# Shaping a minibinder against an archaeal dephospho-CoA kinase

The surface covered by the binder was a largely hydrophobic patch on the GTP-dependent dephospho-CoA kinase of Hyperthermus butylicus. It was formed by the enzyme's C-terminal helix and a neighbouring loop and helix near its N-terminus, with charged side chains and backbone groups around the edge. The binder was a helical protein of 64 residues. All structures and effects on binding described here were computed by a model, and none was measured.

Target sequence: MYHLFHSRLCLPQGLRSLLAQRMPAAKLLPNDSAVAAYARHRRVVAVGDRVSETLIRHGVKPWVMVFDCVEARRDKTCPSIPEGYAILRTRNERSTVEPGAVEVIRKALRQGHTVVRVDGEEDLLALPALLYGDVGSVVLYGLPGKGVVAAAVNREAKLLAMRVLEFFEPC

Starting binder sequence: MKKYFFKALDKLLKKEHDDPEIKKVIKKVKKMKKQGKSDDEIQKALKKLSPKQKISLFSHLAKI

Structure prediction before any mutation:
Amino acid sequence: MYHLFHSRLCLPQGLRSLLAQRMPAAKLLPNDSAVAAYARHRRVVAVGDRVSETLIRHGVKPWVMVFDCVEARRDKTCPSIPEGYAILRTRNERSTVEPGAVEVIRKALRQGHTVVRVDGEEDLLALPALLYGDVGSVVLYGLPGKGVVAAAVNREAKLLAMRVLEFFEPC
Amino acid sequence: MKKYFFKALDKLLKKEHDDPEIKKVIKKVKKMKKQGKSDDEIQKALKKLSPKQKISLFSHLAKI
Repeated sequence: MYHLFHSRLCLPQGLRSLLAQRMPAAKLLPNDSAVAAYARHRRVVAVGDRVSETLIRHGVKPWVMVFDCVEARRDKTCPSIPEGYAILRTRNERSTVEPGAVEVIRKALRQGHTVVRVDGEEDLLALPALLYGDVGSVVLYGLPGKGVVAAAVNREAKLLAMRVLEFFEPC
Repeated sequence: MKKYFFKALDKLLKKEHDDPEIKKVIKKVKKMKKQGKSDDEIQKALKKLSPKQKISLFSHLAKI
């Protein structure tokens, strides 16, 4: 794991199509009710504005939320941050995994009840969330037009995240 | 970084597989290695795999 984040990692051309697929052995949750029901009894790391908003609106408080509602609000609804949550901020440029962002993700995972506000793009940060997340946690991320993917954190998921990140290029 | 990826790939090449998708990928990689292709050249070819082949490759690598 230490070998991965000595420098910024760039998503190689052609690999985004792999990441647009549901991870092997992950569940696809087709609607908000399914997402909330699945999340209600689990330690959740939510990656993305929409999945985070869905959970909060249904009274589910994730262990960690990672989203990019930065500066002026986008045309989409930003998630409400529950009272008592810590707020951490980091940069993560589009199509990258930044070492600084990874360290912020690790801190959020250790302390819990934490929002990571991302300046840039947060979707690739699901990979470090899988890699460093506690076994038994679940990472939820959106798959546009298809629903929400629930990827359980286990040994196989961590190895998969590592193999994918090893294929990224320093930049 | 690429060193660890290709170390895992080399282990994958030595295993028996039933899945036809991974067999196709392994055959392609073995041919390139026999031709003396570098890890960079092999990586470039792996980027061009179909989505189905990429899923199969990374799924199998996750078990190594």

At the start, binder helix 4 set F58 among the target's L15, L18, R163, V164 and F167. Helices 1 and 3 approached F167 through F5, Q43, L46 and K47. Each step was made on the best design so far and compared with it.

## The hydrophobic centre and its rim

Step 1, F58M, gave a predicted loss. The aromatic ring had bridged both segments of the target patch, and with methionine the model could not place the binder reliably. A flexible chain may have filled this space less well in the starting arrangement, but there were no new contacts to test that idea.

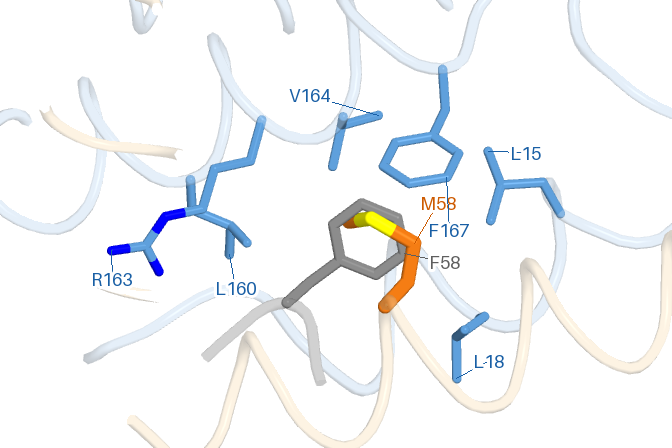
F58M beside target L15, L18, V164 and F167, with the old side chain gray, the new one orange and target residues blue. Only one of the repeated predictions is pictured each time, with dashes for its possible hydrogen bonds; the text follows the consensus of the predictions, so the two can differ.

In step 2, K47R/K54Q/L61I was predicted to be advantageous and became the best design so far. On helix 3, K47 had formed a salt bridge with target E169, whereas arginine hydrogen-bonded to the backbone of F167 and F168, a role suited to its guanidinium group. On helix 4, Q54 bonded to the backbone of target L15 where lysine had bonded to G14, and I61 preserved the backbone hydrogen bond to target R163. The binder also shifted, releasing its M1 and bringing its Y4 against target L159 and M162. No single mutation could be credited.

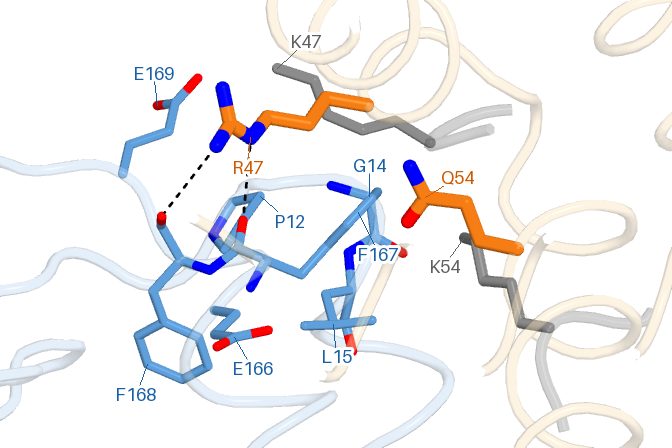
K47R and K54Q with target G14, L15, F167, F168 and E169.

Step 3 introduced R47K/Q54N/I64V, a large predicted loss that left no dependable model of the complex. Lysine lacked the guanidinium that had reached the target backbone, asparagine shortened the amide facing target L15, and valine trimmed the binder's last residue beside target R163. Lysine had been compatible with the starting pose, so its return was unlikely to be the whole explanation.

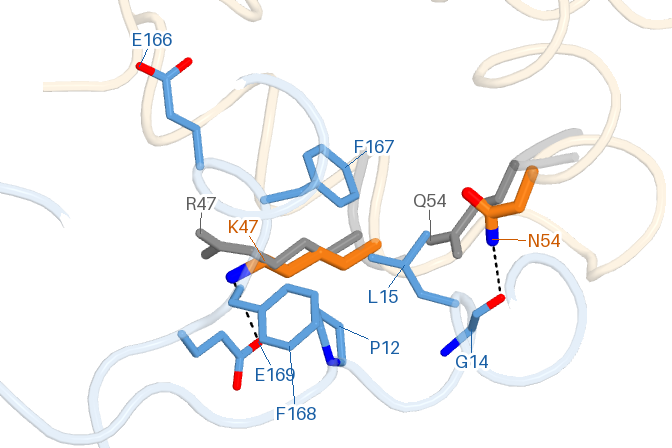
R47K and Q54N near target G14, L15, F167 and F168.

Step 4, P51S, brought a predicted gain and was carried forward. Proline, early in helix 4, had only grazed target G14 and S17, while serine formed a hydrogen bond to the G14 backbone. Serine offers both a hydroxyl and a backbone NH, neither of which proline has, so the gain plausibly came from giving this exposed loop a polar partner.

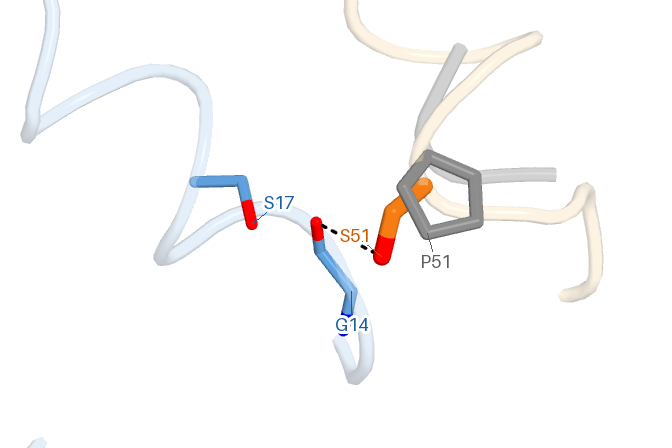
P51S beside target G14 and S17.

A8M/S51T/I64V, in step 5, was predicted to be strongly damaging, and the binder's placement became uncertain. Methionine added bulk where A8 of helix 1 had rested against target R163. Threonine kept a hydroxyl near target G14 but added a branch, and valine shortened a residue that hardly reached the target. Crowding at position 8 or 51 was possible but unproven.

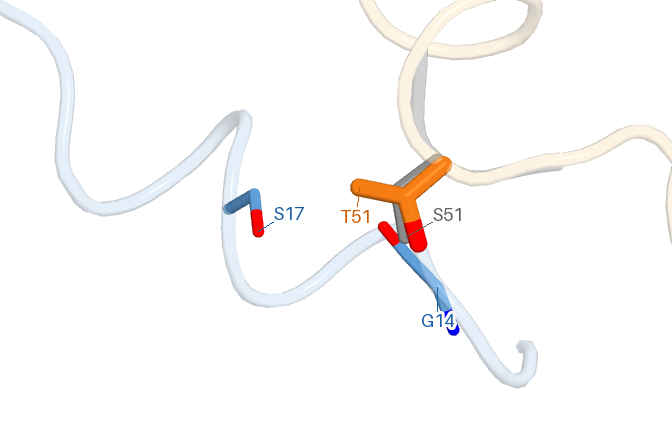
S51T near target G14 and S17, with the variant laid onto the earlier pose.

## Around the end of the target's C-terminal helix

Step 6 combined Y4F/A8R/R47N and produced a large predicted loss, with no trustworthy pose. Y4 of helix 1, which had lain against target Y2, L159, M162 and E166, lost its hydroxyl. Arginine at position 8 put a positive charge beside target R163, and asparagine was probably too short to replace the backbone bonds of R47.

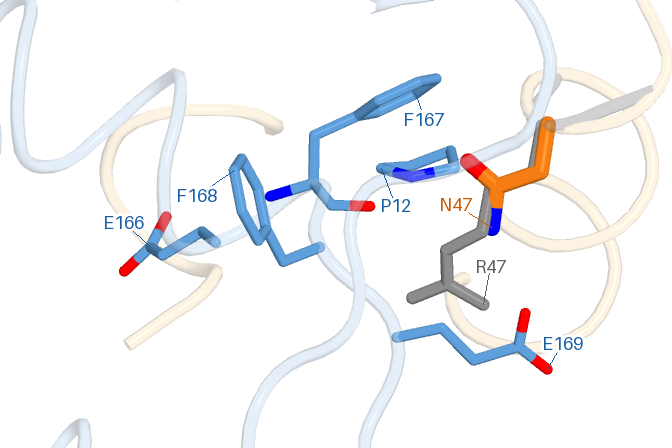
R47N near target F167, F168 and E169, with the variant laid onto the earlier pose.

For Y4V/Q43N/L46F in step 7, the prediction was again a heavy loss, and no arrangement could be assigned with confidence. Valine removed the broad ring at position 4. On helix 3, asparagine shortened the residue that had bonded to the backbone of target E166, while phenylalanine enlarged the one touching F167. Lost reach and added bulk could both have disturbed the fit.

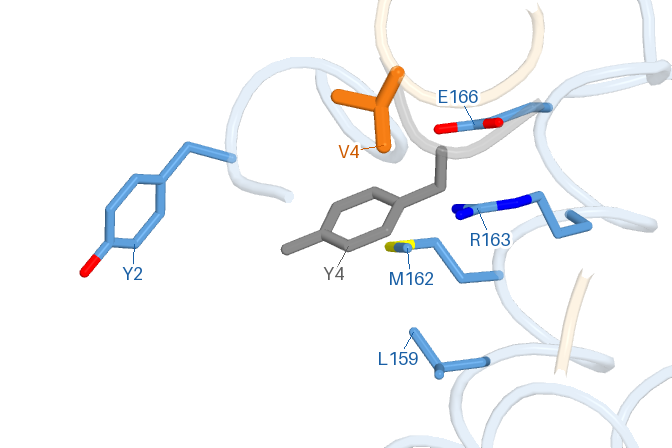
Y4V with target Y2, L159, M162 and E166.

Step 8, K3E/Y4H/R47Y, was predicted to be damaging. Position 3 lost its faint contact with target Y2 and E166, and histidine at position 4 retained only target Y2. Y47 made many contacts, including hydrogen bonds to E169 and the F167 backbone, but not the bond to F168. As the binder shifted, its Q43 and S51 lost their hydrogen bonds to the target backbone. The new contacts at position 47 apparently did not compensate.

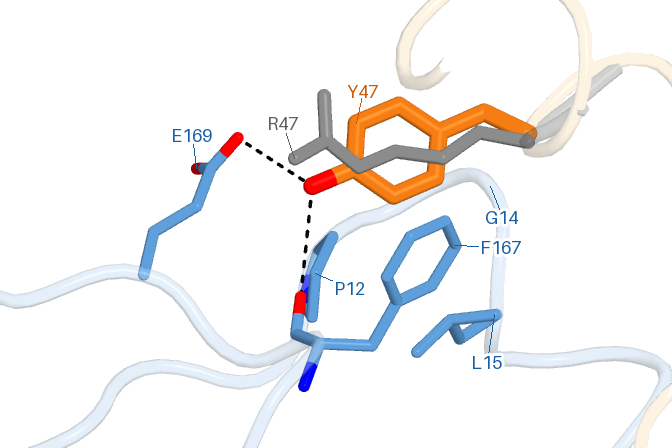
R47Y with target P12, G14, L15, F167 and E169, with the old binder laid onto the new pose.

A large predicted loss followed K2R/Q43R/L49M in step 9. Arginine at binder position 2 made weaker contact with target E166 than lysine had. R43 still touched target F167 but lacked glutamine's bond to the E166 backbone, and loop position 49 had no lasting contact in either form. The missing bond was a candidate cause, although such modest changes hardly explained the size of the loss.

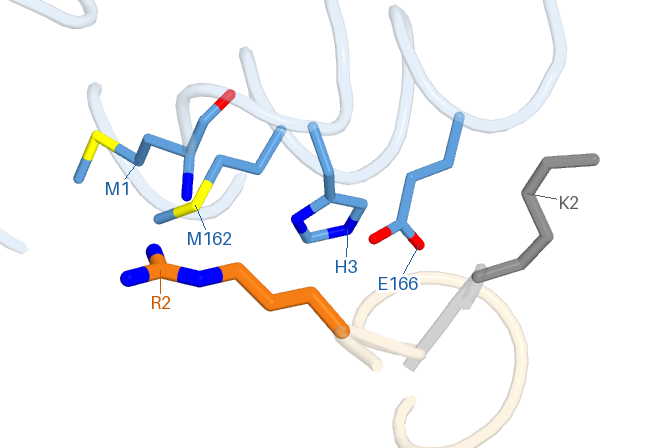
K2R near target M162 and E166, with the old binder laid onto the new pose.

In step 10, R47K/S51A/A62S gave a predicted loss. Lysine restored the salt bridge with target E169 but gave up the backbone bonds to F167 and F168. Alanine touched target S17 and lost the bond to G14, while S62 placed a hydroxyl against the nonpolar L159 and L160. Binder Y4 and Q54 also lost hydrogen bonds. The result suggested that a salt bridge was a poor exchange for this network, though the mutations were not separated.

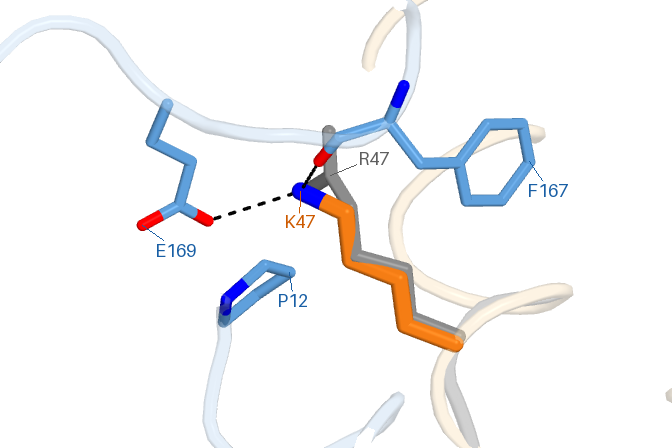
R47K with target P12, F167 and E169, with the old binder laid onto the new pose.

## The side chains surrounding target F167

Step 11, F5K/L46E/F58W, was predicted to be severely damaging. All three original residues had touched target F167, and none of their replacements did. In a different binding arrangement, K5 met target E169, E46 formed a salt bridge with R22, and W58 lay among L18, L19, M23, P24, L160 and V164. Charges in place of hydrophobic groups, together with a larger central ring, probably made the original fit unfavorable.

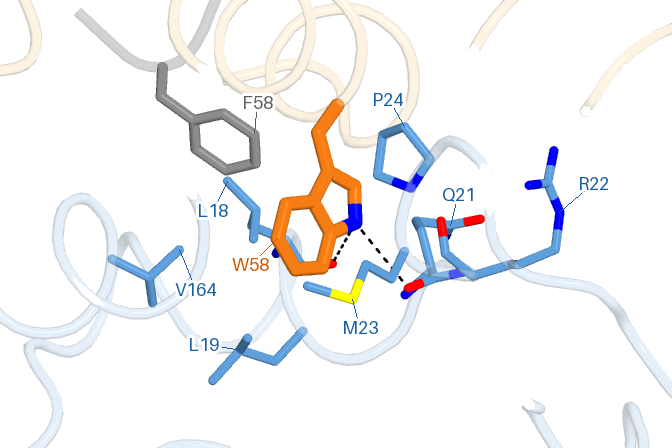
F58W among target L18, L19, M23, P24 and V164, with the old binder laid onto the new pose.

F5I alone, in step 12, caused a large predicted loss. F5 of helix 1 had leaned against target F167 and made a backbone hydrogen bond with E166; with isoleucine, no reliable pose emerged. Hydrophobicity alone therefore seemed insufficient here, and the flat aromatic ring probably mattered.

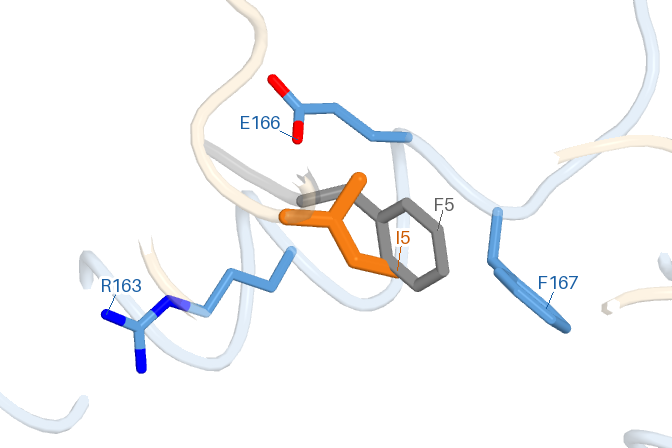
F5I beside target R163, E166 and F167.

Step 13 made K2R/L46F/F58N, a substantial predicted loss with the complex left unresolved. Arginine replaced the lysine beside target E166, and phenylalanine added bulk next to F167. Asparagine put a short polar amide among target L15, L18, V164 and F167, where it would be expected to find few hydrogen-bond partners.

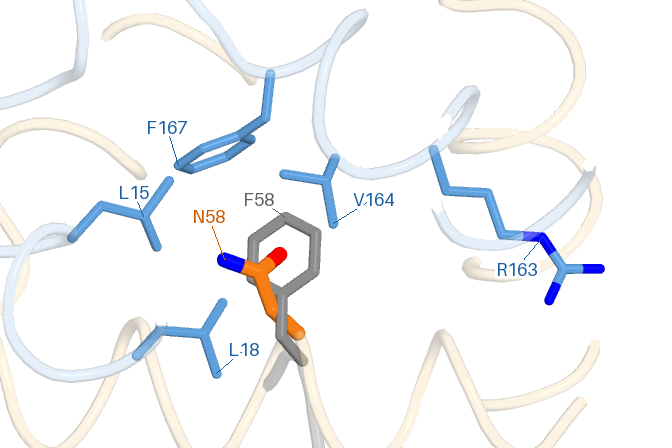
F58N near target L15, L18, V164 and F167, with the variant laid onto the earlier pose.

Step 14 made I55V/F58M/S59Q, a large predicted gain that became the best design so far. All three mutations lay on helix 4. Valine only brushed the target around S17 and L18, where isoleucine had sat firmly. M58 kept target L15, V164 and F167 but released L18, and Q59 formed a hydrogen bond with target Q21 where serine had made no stable contact. Binder L57 also reached F167, although Q54 lost its bond to L15 and A62 left P24.

F58M had been a predicted loss in step 1, so its effect appeared to depend on its surroundings. The neighbouring mutations or the earlier ones may have let helix 4 settle differently, but their contributions were not isolated.

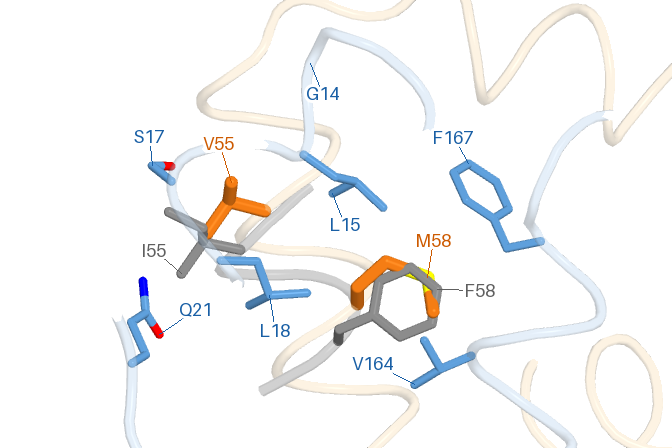
F58M and I55V with target L15, S17, L18, Q21, V164 and F167.

K2L/F5E/L46Q, in step 15, was predicted to be highly damaging and yielded no credible placement. Leucine removed the positive charge near target E166, and glutamate brought a negative one close to it. Positions 5 and 46 both became polar, which probably deprived target F167 of hydrophobic cover.

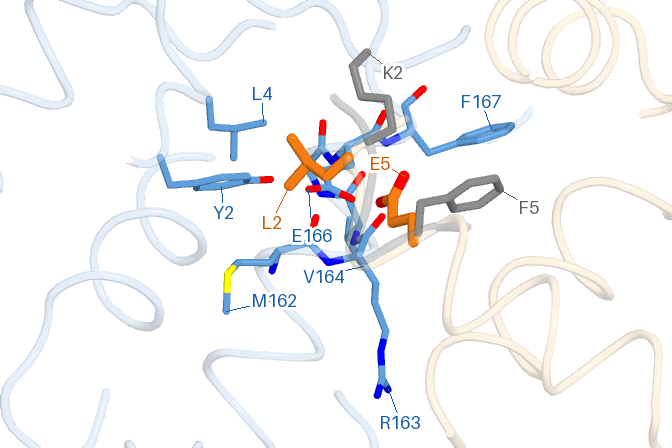
F5E and K2L near target M162, E166 and F167, with the variant laid onto the earlier pose.

Step 16, K2M/R47I/A62E, led to a large predicted loss, again without a secure pose. Methionine removed the charge beside target E166, and the isoleucine side chain could not reproduce arginine's bonds to the F167 and F168 backbone. Glutamate put a charge where alanine had met target L160. Any of these could have contributed.

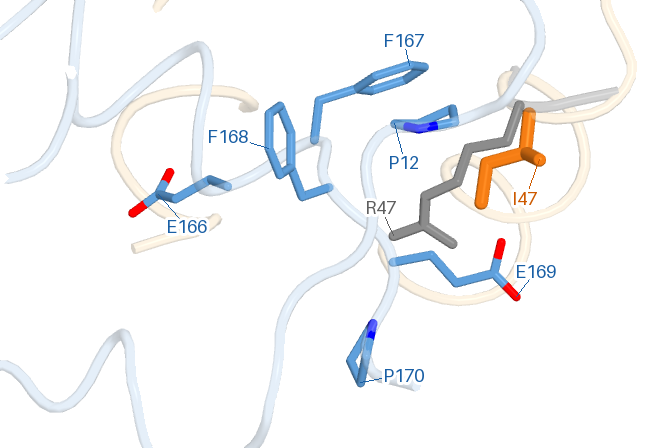
R47I near target F167, F168 and E169, with the variant laid onto the earlier pose.

In step 17, K2Y/F5I/I64V was predicted to be strongly damaging. The new tyrosine still touched target E166, I5 kept its backbone bond and its contact with F167, and V64 remained marginal to R163. Binder Q54 and M58 even added contacts with target F167 and L18, respectively. The contacts did not account for the loss.

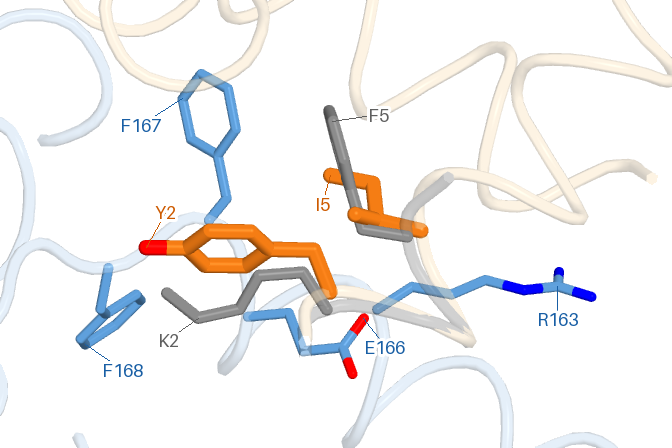
F5I and K2Y with target R163, E166 and F167.

Step 18 tested F5I by itself in the current design and gave a large predicted loss. Isoleucine touched target R163, E166 and F167, but binder Q43 and L57 lost contact with F167, and K2 with E166. New contacts from binder K3, Q54 and M58 did not appear to offset this. As in step 12, the result pointed to a need for phenylalanine's shape, perhaps to keep neighbouring side chains in position.

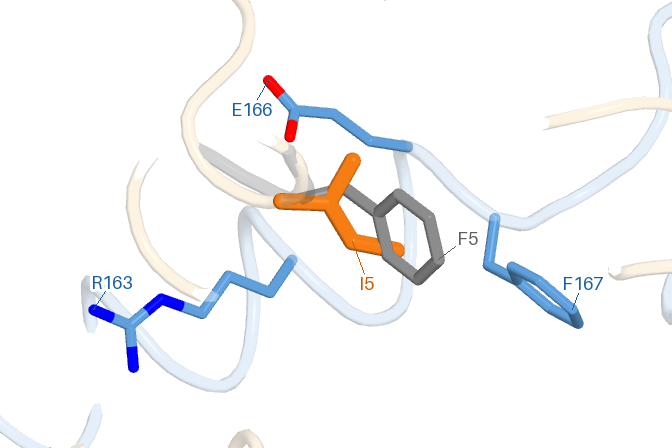
F5I with target R163, E166 and F167.

## The resulting interface

The best design overall came from step 14 and carried K47R/P51S/K54Q/I55V/F58M/S59Q/L61I. It represented a large predicted gain over the start, and its interface was modelled with confidence.

Final binder sequence: MKKYFFKALDKLLKKEHDDPEIKKVIKKVKKMKKQGKSDDEIQKALRKLSSKQQVSLMQHIAKI

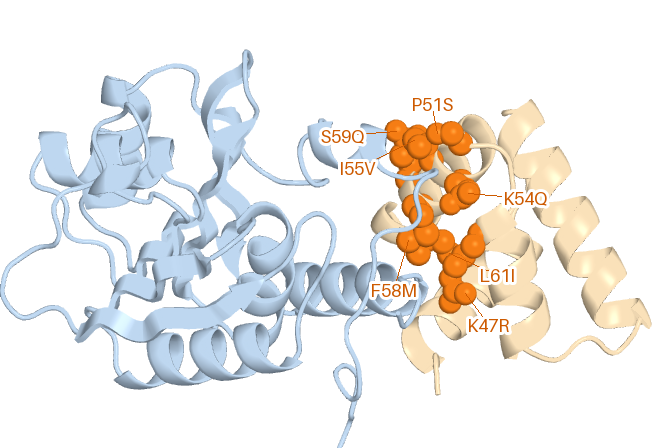
The final complex, with the target pale blue, the binder pale orange and side chains that differ from the start as orange spheres.

The predictions favored a binder that enclosed target F167 with F5, L46, L57 and M58. Phenylalanine at position 5 had the clearest support. Position 58 suited a hydrophobic side chain reaching target L15 and V164, with methionine favored only in the later setting. Binder Y4 covered target L159 and M162, while the small A8 and A62 fitted against R163 and L160.

At the rim, the predictions favored hydrogen bonds, mostly to the target backbone: binder Q43 to E166, R47 to F167 and F168, and S51 to G14, with Q59 reaching Q21. Of these residues, only S51 was tested alone. The predictions argued against isoleucine at position 5 and, less directly, against polar or charged groups at 5, 46, 58 and 62, bulk at 8 and 46, and replacing Y4, Q43 or R47.